# A nanobody against the strand and helix face of thioredoxin

A tyrosine was the only aromatic residue in the site on thioredoxin that this nanobody covered. It lay on a strand, beside a helix that offered both hydrophobic and acidic side chains. All structures and binding outcomes described here were computed, not measured.

Target sequence: MATVELTKENFEETLTGSDIVLIDFWAAWCGPCRMFGPVYEQAAQRHPGIVFGKVDTEAQPELAAAFRISSIPTLMAVRERTVLYAQPGALPPQALEELIAEIRSVDMGDLRRRAAEGAAEQG

Starting nanobody: EVQLVESGGGLVQPGGSLTLSCAASGSTSGILRMAWYRQAPGKKRELVAGILRVGITKYMDSVKGRFTISRDNAKNSVYLQMNSLRAEDTAVYYCAALQFSPSGRYEYWGQGTLVTVSS

The predicted pose of the binder on its target:
């Protein structure tokens, strides 16, 4: 099992402990979610340095509410605790690979610099 | 389908300023990044500035400190504030959008807007 079940108990630790975390918000009653599961699992096997999390929205309603999940599946990409992508809908295998490549290419140093500049201006 | 419409190009003197605008319409959900590219005569198209939906930006070295990209997510629009313009900034500027959707990954382009920096 290359994917990780995310719960309100392990969610923060998971995001803190990993550079890139993908999150699949799903439910067993959701047909498109079940069709996306194998695609997501195969991607997880190809990218062992990325955490591929899954949130069962029926079991974790507080997490779904915290992220304002209004439809499933929803795919989210988090890097250094920043949500870089969050959209309803699954992705085909090639598009998921290209999204991952785009997320890896983001200059997270620019985000840290902008945050520092904002804090200095407010201070 | 995403349609991109650029505006704001024109003739400006060296040291002057222009603001380019690009509005996205159509099926715009899933746009991860919008960007400005430019192409001068006889040169390859090059990335000028990009911005993610969350506001993270990227600039080519020669425009850092002079150009500012910004985004209005509610309007699906991106802006390029160009200050301290130089002759080498003369080019056709193109808006581009990178979209991810259940049907795949797509990159959309506007038709371009001409910026001429000349005395």
């Amino acid at each position: 099992m290359a994917t990780v079940e995310l719960t309100k108990e392990n969610f923060e630790e998971t995001l803190t402990g990993s550079d890139i975390v993908l999150i699949d918000f799903w439910a067993a009653w959701c047909g498109p979610c079940r069709m996306f599961g194998p695609v997501y699992e195969q991607a997880a096997q190809r990218h062992p340095g990325i955490v591929f999390g899954k949130v069962d929205t029926e079991a974790q309603p507080e997490l779904a509410a915290a992220f304002r999940i209004s439809s499933i599946p929803t795919l989210m990409a988090v890097r250094e605790r920043t949500v870089l992508y969050a959209q309803p809908g699954a992705l085909p295998p090639q598009a998921l690979e290209e999204l991952i490549a785009e997320i890896r290419s983001v200059d997270m140093g620019d985000l840290r610099r902008r945050a520092a500049e904002g804090a200095a201006e407010q201070g | 389908e995403v349609q991109l419409v650029e505006s704001g190009g024109g003739l400006v003197q060296p040291g002057g300023s222009l603001t380019l605008s690009c509005a996205a319409s159509g099926s715009t959900s899933g746009i991860l990044r919008m960007a400005w590219y430019r192409q001068a005569p006889g040169k390859k198209r090059e990335l000028v500035a990009g911005i993610l939906r969350v506001g993270i930006t990227k600039y080519m070295d020669s425009v850092k400190g002079r150009f500012t990209i910004s985004r209005d997510n509610a309007k699906n629009s991106v802006y390029l504030q160009m200050n301290s313009l130089r002759a080498e900034d003369t080019a056709v500027y193109y808006c581009a959008a990178l979209q991810f959707s259940p049907s795949g990954r797509y990159e959309y382009w506007g038709q371009g807007t001409l910026v001429t920096v000349s005395s």

Numbering is sequential along each chain and follows no antibody scheme. In the starting model, the tyrosine, target Y85, was met by binder L32 from CDR1 and F100 from CDR3. Binder R33 and R105 formed salt bridges to target E102 and E98 on the helix, while CDR2 lay against the target stretch from V106 to R114. Each variant was compared with the parent sequence, the best design up to that point.

## The acidic helix and its neighbors

Once G30→L + R33→H was introduced, the predicted interaction weakened sharply. In the parent, the backbone of binder G30 had hydrogen-bonded to target Q87, and binder R33 had paired with target E102. A shorter, mostly neutral histidine would replace that salt bridge poorly, and leucine may have restricted the CDR1 backbone. The variant could not be placed reliably, so its contacts were unknown.

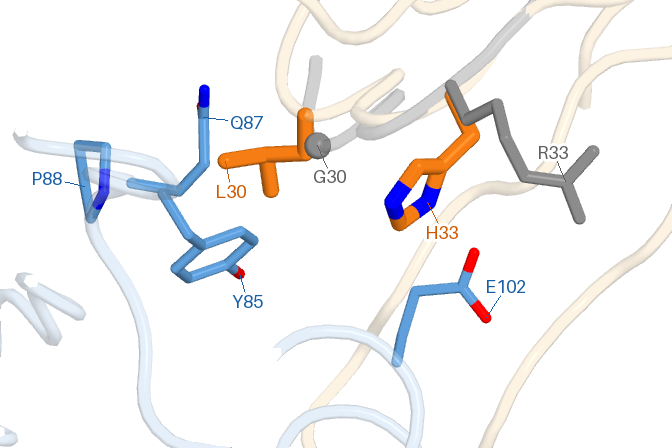
G30→L + R33→H laid onto the parent pose near target Y85, Q87 and E102, with old side chains gray, new ones orange and target residues blue. The close-ups each come from a single predicted structure, whose polar contacts are dashed; the text counts only contacts that most of the models share.

The computed effect of P102→G + R105→T on binding was strongly detrimental. Binder P102 had only grazed the target loop from G89 to P92, while binder R105 had lain against target E98 and paired with its charge. No dependable pose emerged. Loosening CDR3 with glycine while also removing a salt bridge may have been too much together.

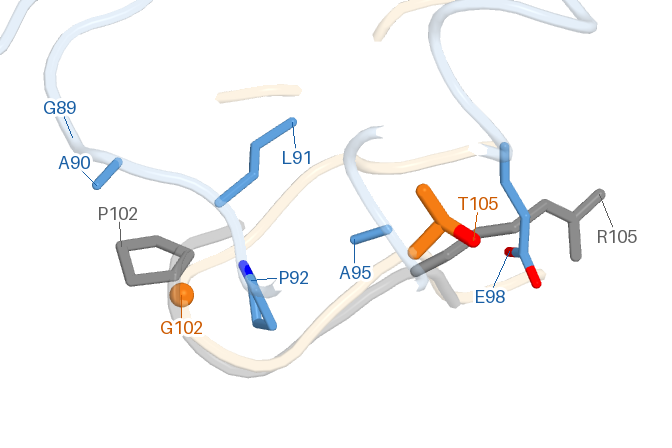
P102→G + R105→T overlaid on the parent pose, with target G89 to P92, A95 and E98.

In this model, R33→P + R105→L appeared to leave the nanobody much worse at binding, with no settled position on the target. The pair removed the binder's charged partners for target E102 and E98, and proline may also have distorted CDR1.

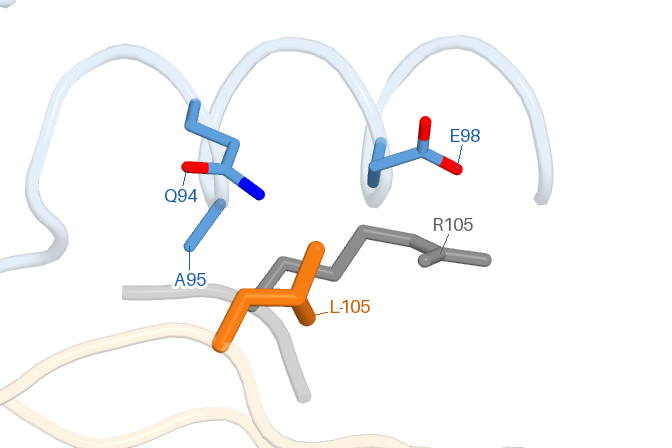
R105→L beside target Q94, A95 and E98.

## The hydrophobic patches and their rims

With I56→K + F100→M in place, the modelled interaction became far weaker. Binder I56 had rested on target V106, M108 and L111, and binder F100 among target Y85, L91, A95, E98 and L99. The new contacts were unresolved, but a charge at the first patch and a flexible chain at the second plausibly suited these largely nonpolar surfaces less well.

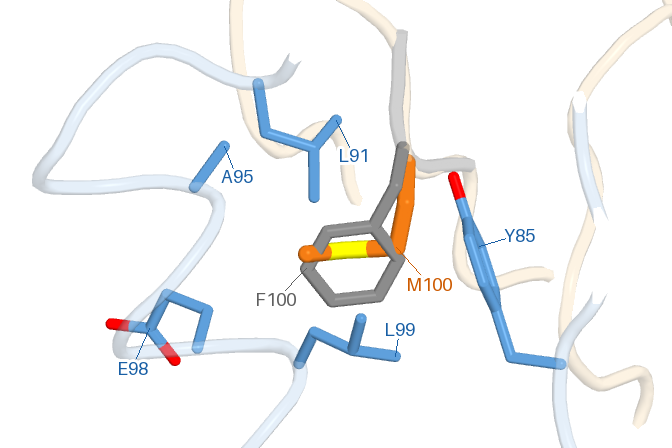
F100→M among target Y85, L91, A95, E98 and L99.

The predicted effect of P102→W + G104→I was severely unfavorable. Both CDR3 residues had made only glancing contact near target P92, so lost contacts hardly explained the result. The variant had no reliable pose, though crowding or the loss of a glycine-dependent turn was a possible cause.

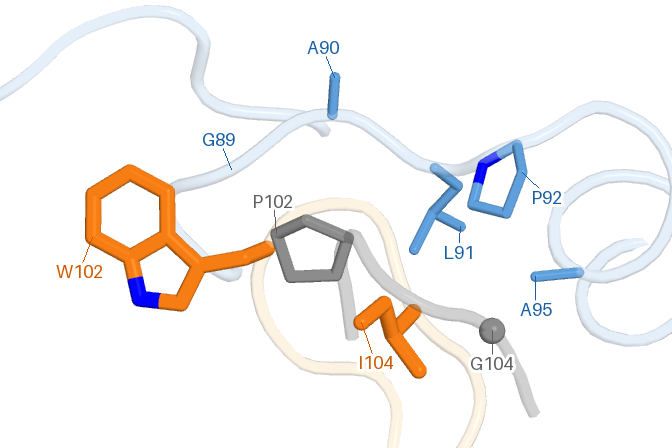
P102→W + G104→I beside target G89 to P92 and A95.

V54→G + P102→G appeared in the model to leave a far poorer binder, whose placement was uncertain. Binder V54 had merely brushed target V83 and L84, and binder P102 was similarly peripheral. New glycines in both CDR2 and CDR3 may have made the loops costlier to order on binding.

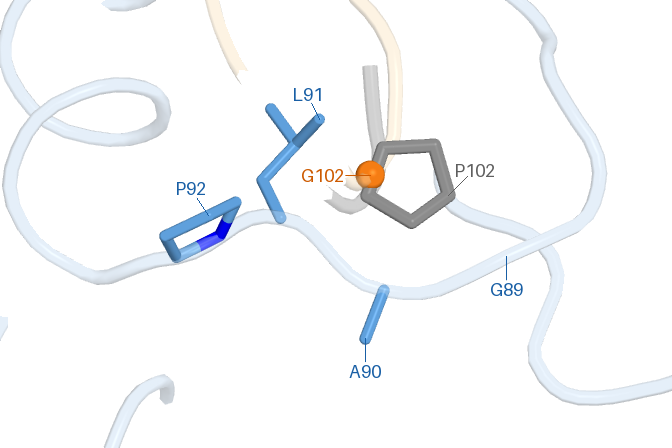
P102→G beside target G89, A90, L91 and P92.

Once R53→N + I56→H was introduced, predicted binding fell steeply and no clear pose remained. Binder R53 had held no steady contact with the target, whereas I56 had covered the patch around target M108. This second polar replacement of I56 suggested a preference for a hydrophobic side chain, although neither was tested alone.

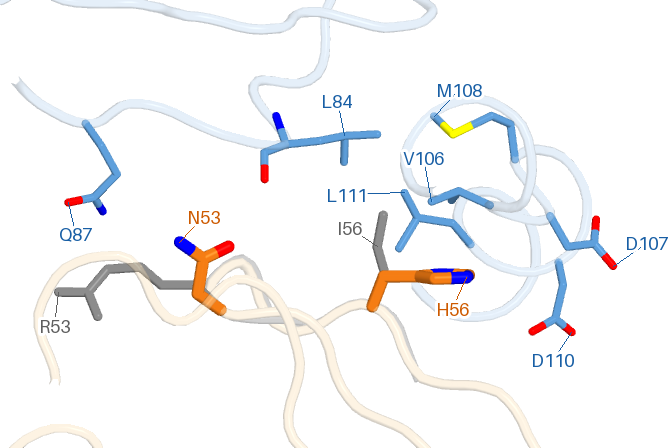
R53→N + I56→H with target L84, Q87, V106, M108 and L111.

The effect of F100→I + S101→W on computed binding was highly detrimental. The ring of binder F100 had spanned target Y85 and the helix, while binder S101 had skimmed target A90 to P92. Branched isoleucine may have fitted the ring's space badly, or tryptophan may have crowded the rim; no trustworthy structure distinguished these possibilities.

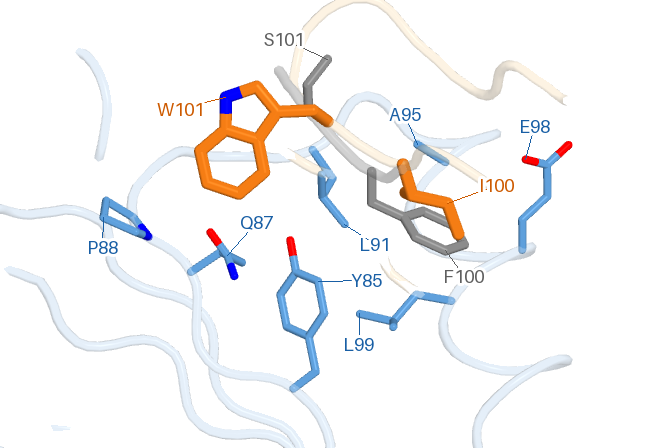
F100→I + S101→W with target Y85, Q87, P88, L91 and L99.

In this model, T57→H + S101→F appeared to make binding much worse, and the bound arrangement was unresolved. Binder T57 had hydrogen-bonded to target D110 and R114, and its backbone also bonded to D110. Histidine may have disturbed that network, but another large aromatic residue at binder position 101 was an equally plausible cause.

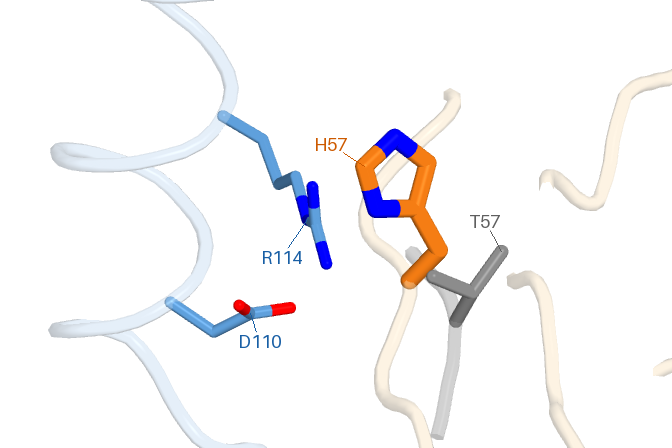
T57→H beside target D110 and R114.

## The surface between strand and helix

After F100→L + R105→T was introduced, the predicted interaction persisted about unaltered. Binder L100 still packed against target L91, A95 and L99, but no longer against Y85 or E98. Binder T105 gave up the salt bridge and only grazed the helix.

Elsewhere, binder L32, R33 and I56 gained packing on target L99, E102 and R114, respectively, while binder L52 lost its contact with target V106. These adjustments may have offset the losses. Neither the ring nor that salt bridge was indispensable in this combination, but the variant was not carried forward.

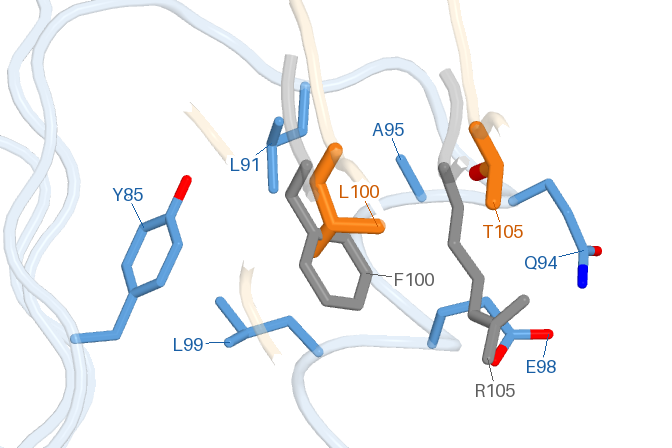
F100→L + R105→T with target Y85, L91, A95, E98 and L99.

The modelled effect of R53→H + F100→M was strongly detrimental, leaving no credible pose. Of the two binder residues, only F100 had steadily touched the target, so methionine may have been a poor substitute against target L91 and L99. An indirect role for binder R53 remained possible.

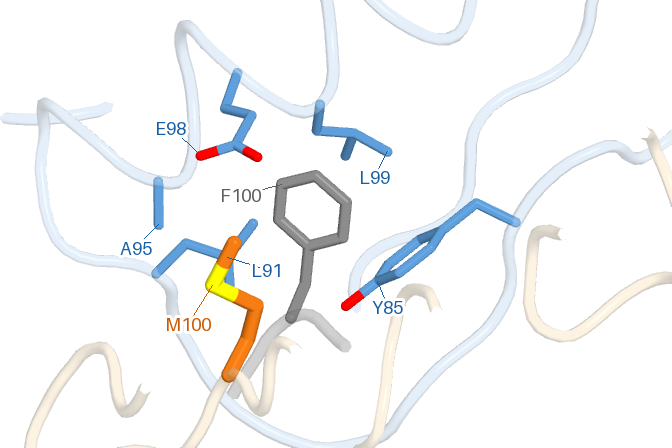
F100→M with target Y85, L91, A95, E98 and L99.

In the prediction, L98→E + F100→I appeared to leave the nanobody far less able to bind. Binder L98 had packed against target E102, so glutamate there would probably have brought like charges together. Isoleucine also replaced the F100 ring again, and without a reliable pose the two contributions could not be separated.

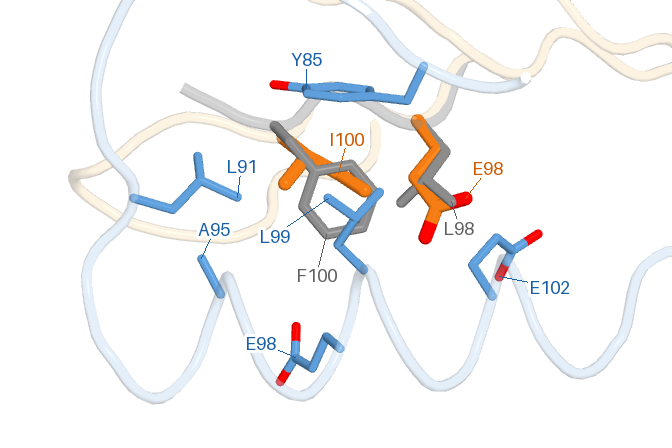
L98→E + F100→I laid onto the parent pose, with target Y85, L91, E98, L99 and E102.

## The strand and its adjoining loop

Once G30→R + V54→L was introduced, computed binding stayed about the same. Binder R30 exchanged the backbone hydrogen bond to target Q87 for packing on that residue and a hydrogen bond to the backbone of target P88. Binder L54 only brushed target T82 and V83. Binder P102 gained packing on target G89, while binder L32 lost it on target Y85. The exchanges apparently balanced, and the parent sequence was retained.

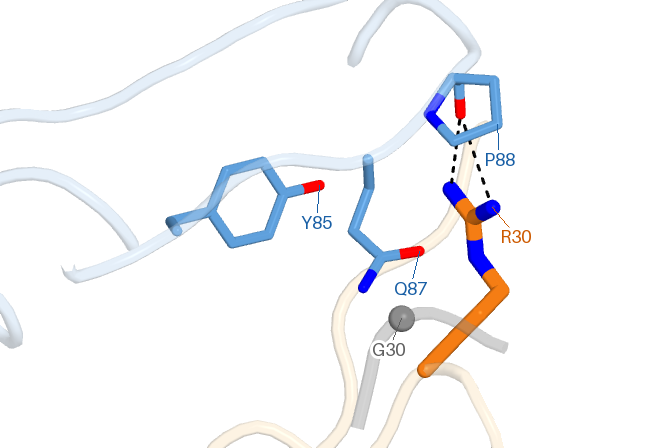
G30→R beside target Y85, Q87 and P88.

The effect of F100→M + S101→G on predicted binding was again sharply detrimental, with no well-defined complex. The binder lost the ring that had met target Y85 and L99, and the adjacent glycine may have loosened CDR3. Methionine at position 100 had now fared badly with three different partners, which suggested a poor fit without proving it.

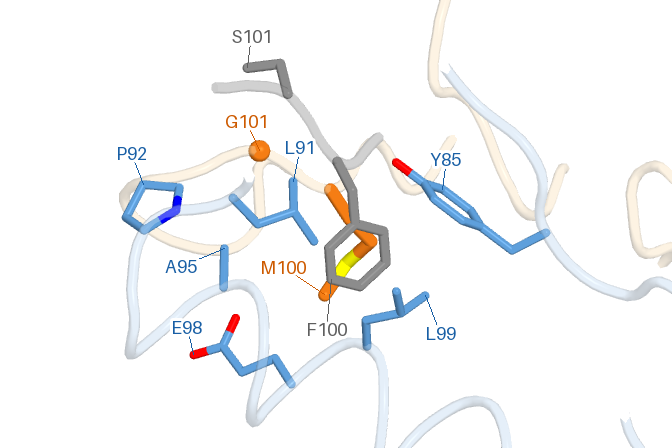
F100→M + S101→G overlaid on the parent pose, with target Y85, L91, P92, A95 and L99.

In this model, L32→F + P102→M appeared to leave the nanobody better at binding. Binder F32 kept leucine's contacts with target Y85 and E102 and also reached L99 and I103. Binder M102 packed against target G89, which proline had only grazed. The larger ring probably filled the space between strand and helix more fully, although either mutation could have contributed. This variant became the parent sequence.

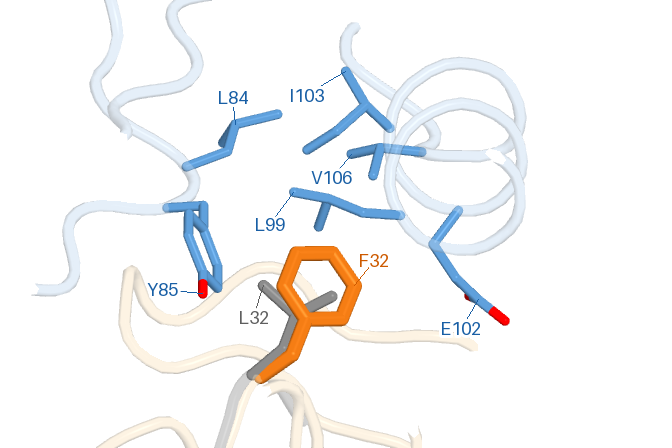
L32→F among target L84, Y85, L99, E102 and I103.

When F32→L + R105→T was introduced into that parent, the predicted interaction weakened greatly and no pose could be trusted. The binder lost both the ring that had reached target L99 and I103 and the charge that had paired with target E98. Because R105→T had been tolerated alongside F100→L, any cost of that mutation probably depended on the surrounding residues. The parent kept F32 and R105.

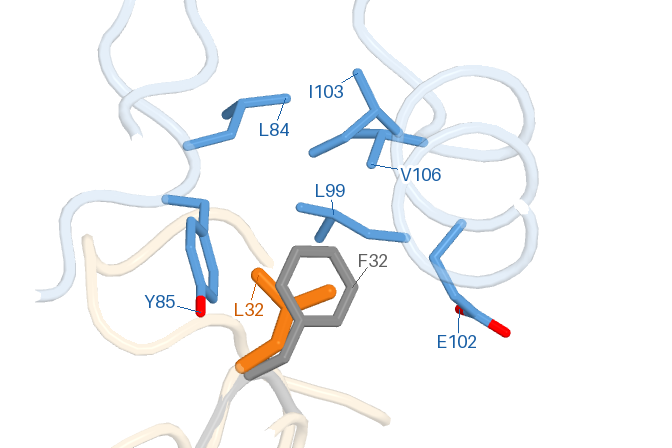
F32→L among target L84, Y85, L99, E102 and I103.

The computed effect of V54→A + Y106→S on binding was strongly favorable. Binder A54, like valine before it, barely reached the target strand around V83 and L84, and binder position 106 made no steady contact before or after. Direct contacts therefore did not explain the gain. Elsewhere, binder F32 gained packing on target L84, and the backbone of binder F100 gained a hydrogen bond to target Y85, so the smaller side chains may have let the loops settle better. Both mutations were kept.

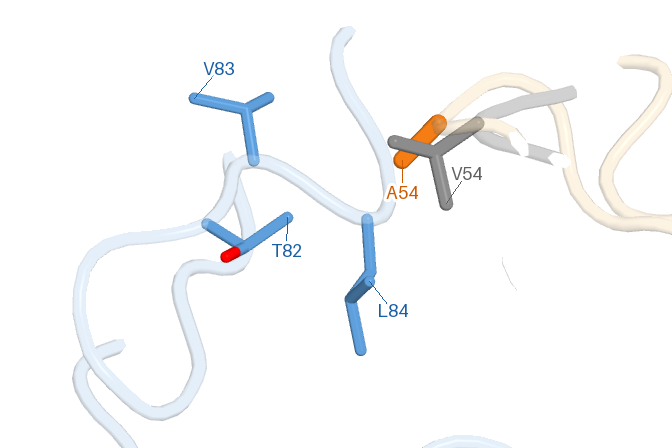
V54→A beside target T82, V83 and L84.

## The whole interface

The best design carried L32→F + V54→A + P102→M + Y106→S. It was predicted to bind far better than the starting nanobody, and its interface was modelled with confidence.

Final nanobody: EVQLVESGGGLVQPGGSLTLSCAASGSTSGIFRMAWYRQAPGKKRELVAGILRAGITKYMDSVKGRFTISRDNAKNSVYLQMNSLRAEDTAVYYCAALQFSMSGRSEYWGQGTLVTVSS

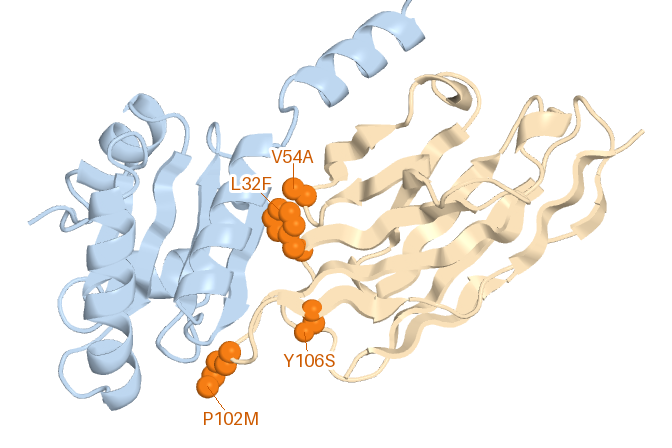
The final complex, with the target pale blue, the binder pale orange and the side chains that differ from the start shown as orange spheres.

The predictions favored a hydrophobic center with charged partners at its edge. Binder F32 covered target L84, L99 and I103, while binder F100 joined target Y85 to L91 and the helix. Leucine was the only replacement at position 100 found in a tolerated variant. Aliphatic binder L52 and I56 covered target V106, with I56 also reaching M108, and binder L98 lay against target E102. Binder R33 and R105 matched target E102 and E98, although R105 was dispensable in one setting. At the rim, the backbone of binder G30 bonded to target Q87, and binder M102 rested on target G89.

The models also favored small side chains at binder positions 54 and 106, taken together. They disfavored variants with polar residues at binder position 56, an acid at 98, methionine or isoleucine at 100, bulky aromatics at 101 or 102, new glycines in the loops, or a replacement for R33. Since every mutation was tested with a partner, these preferences remained inferences from pairs.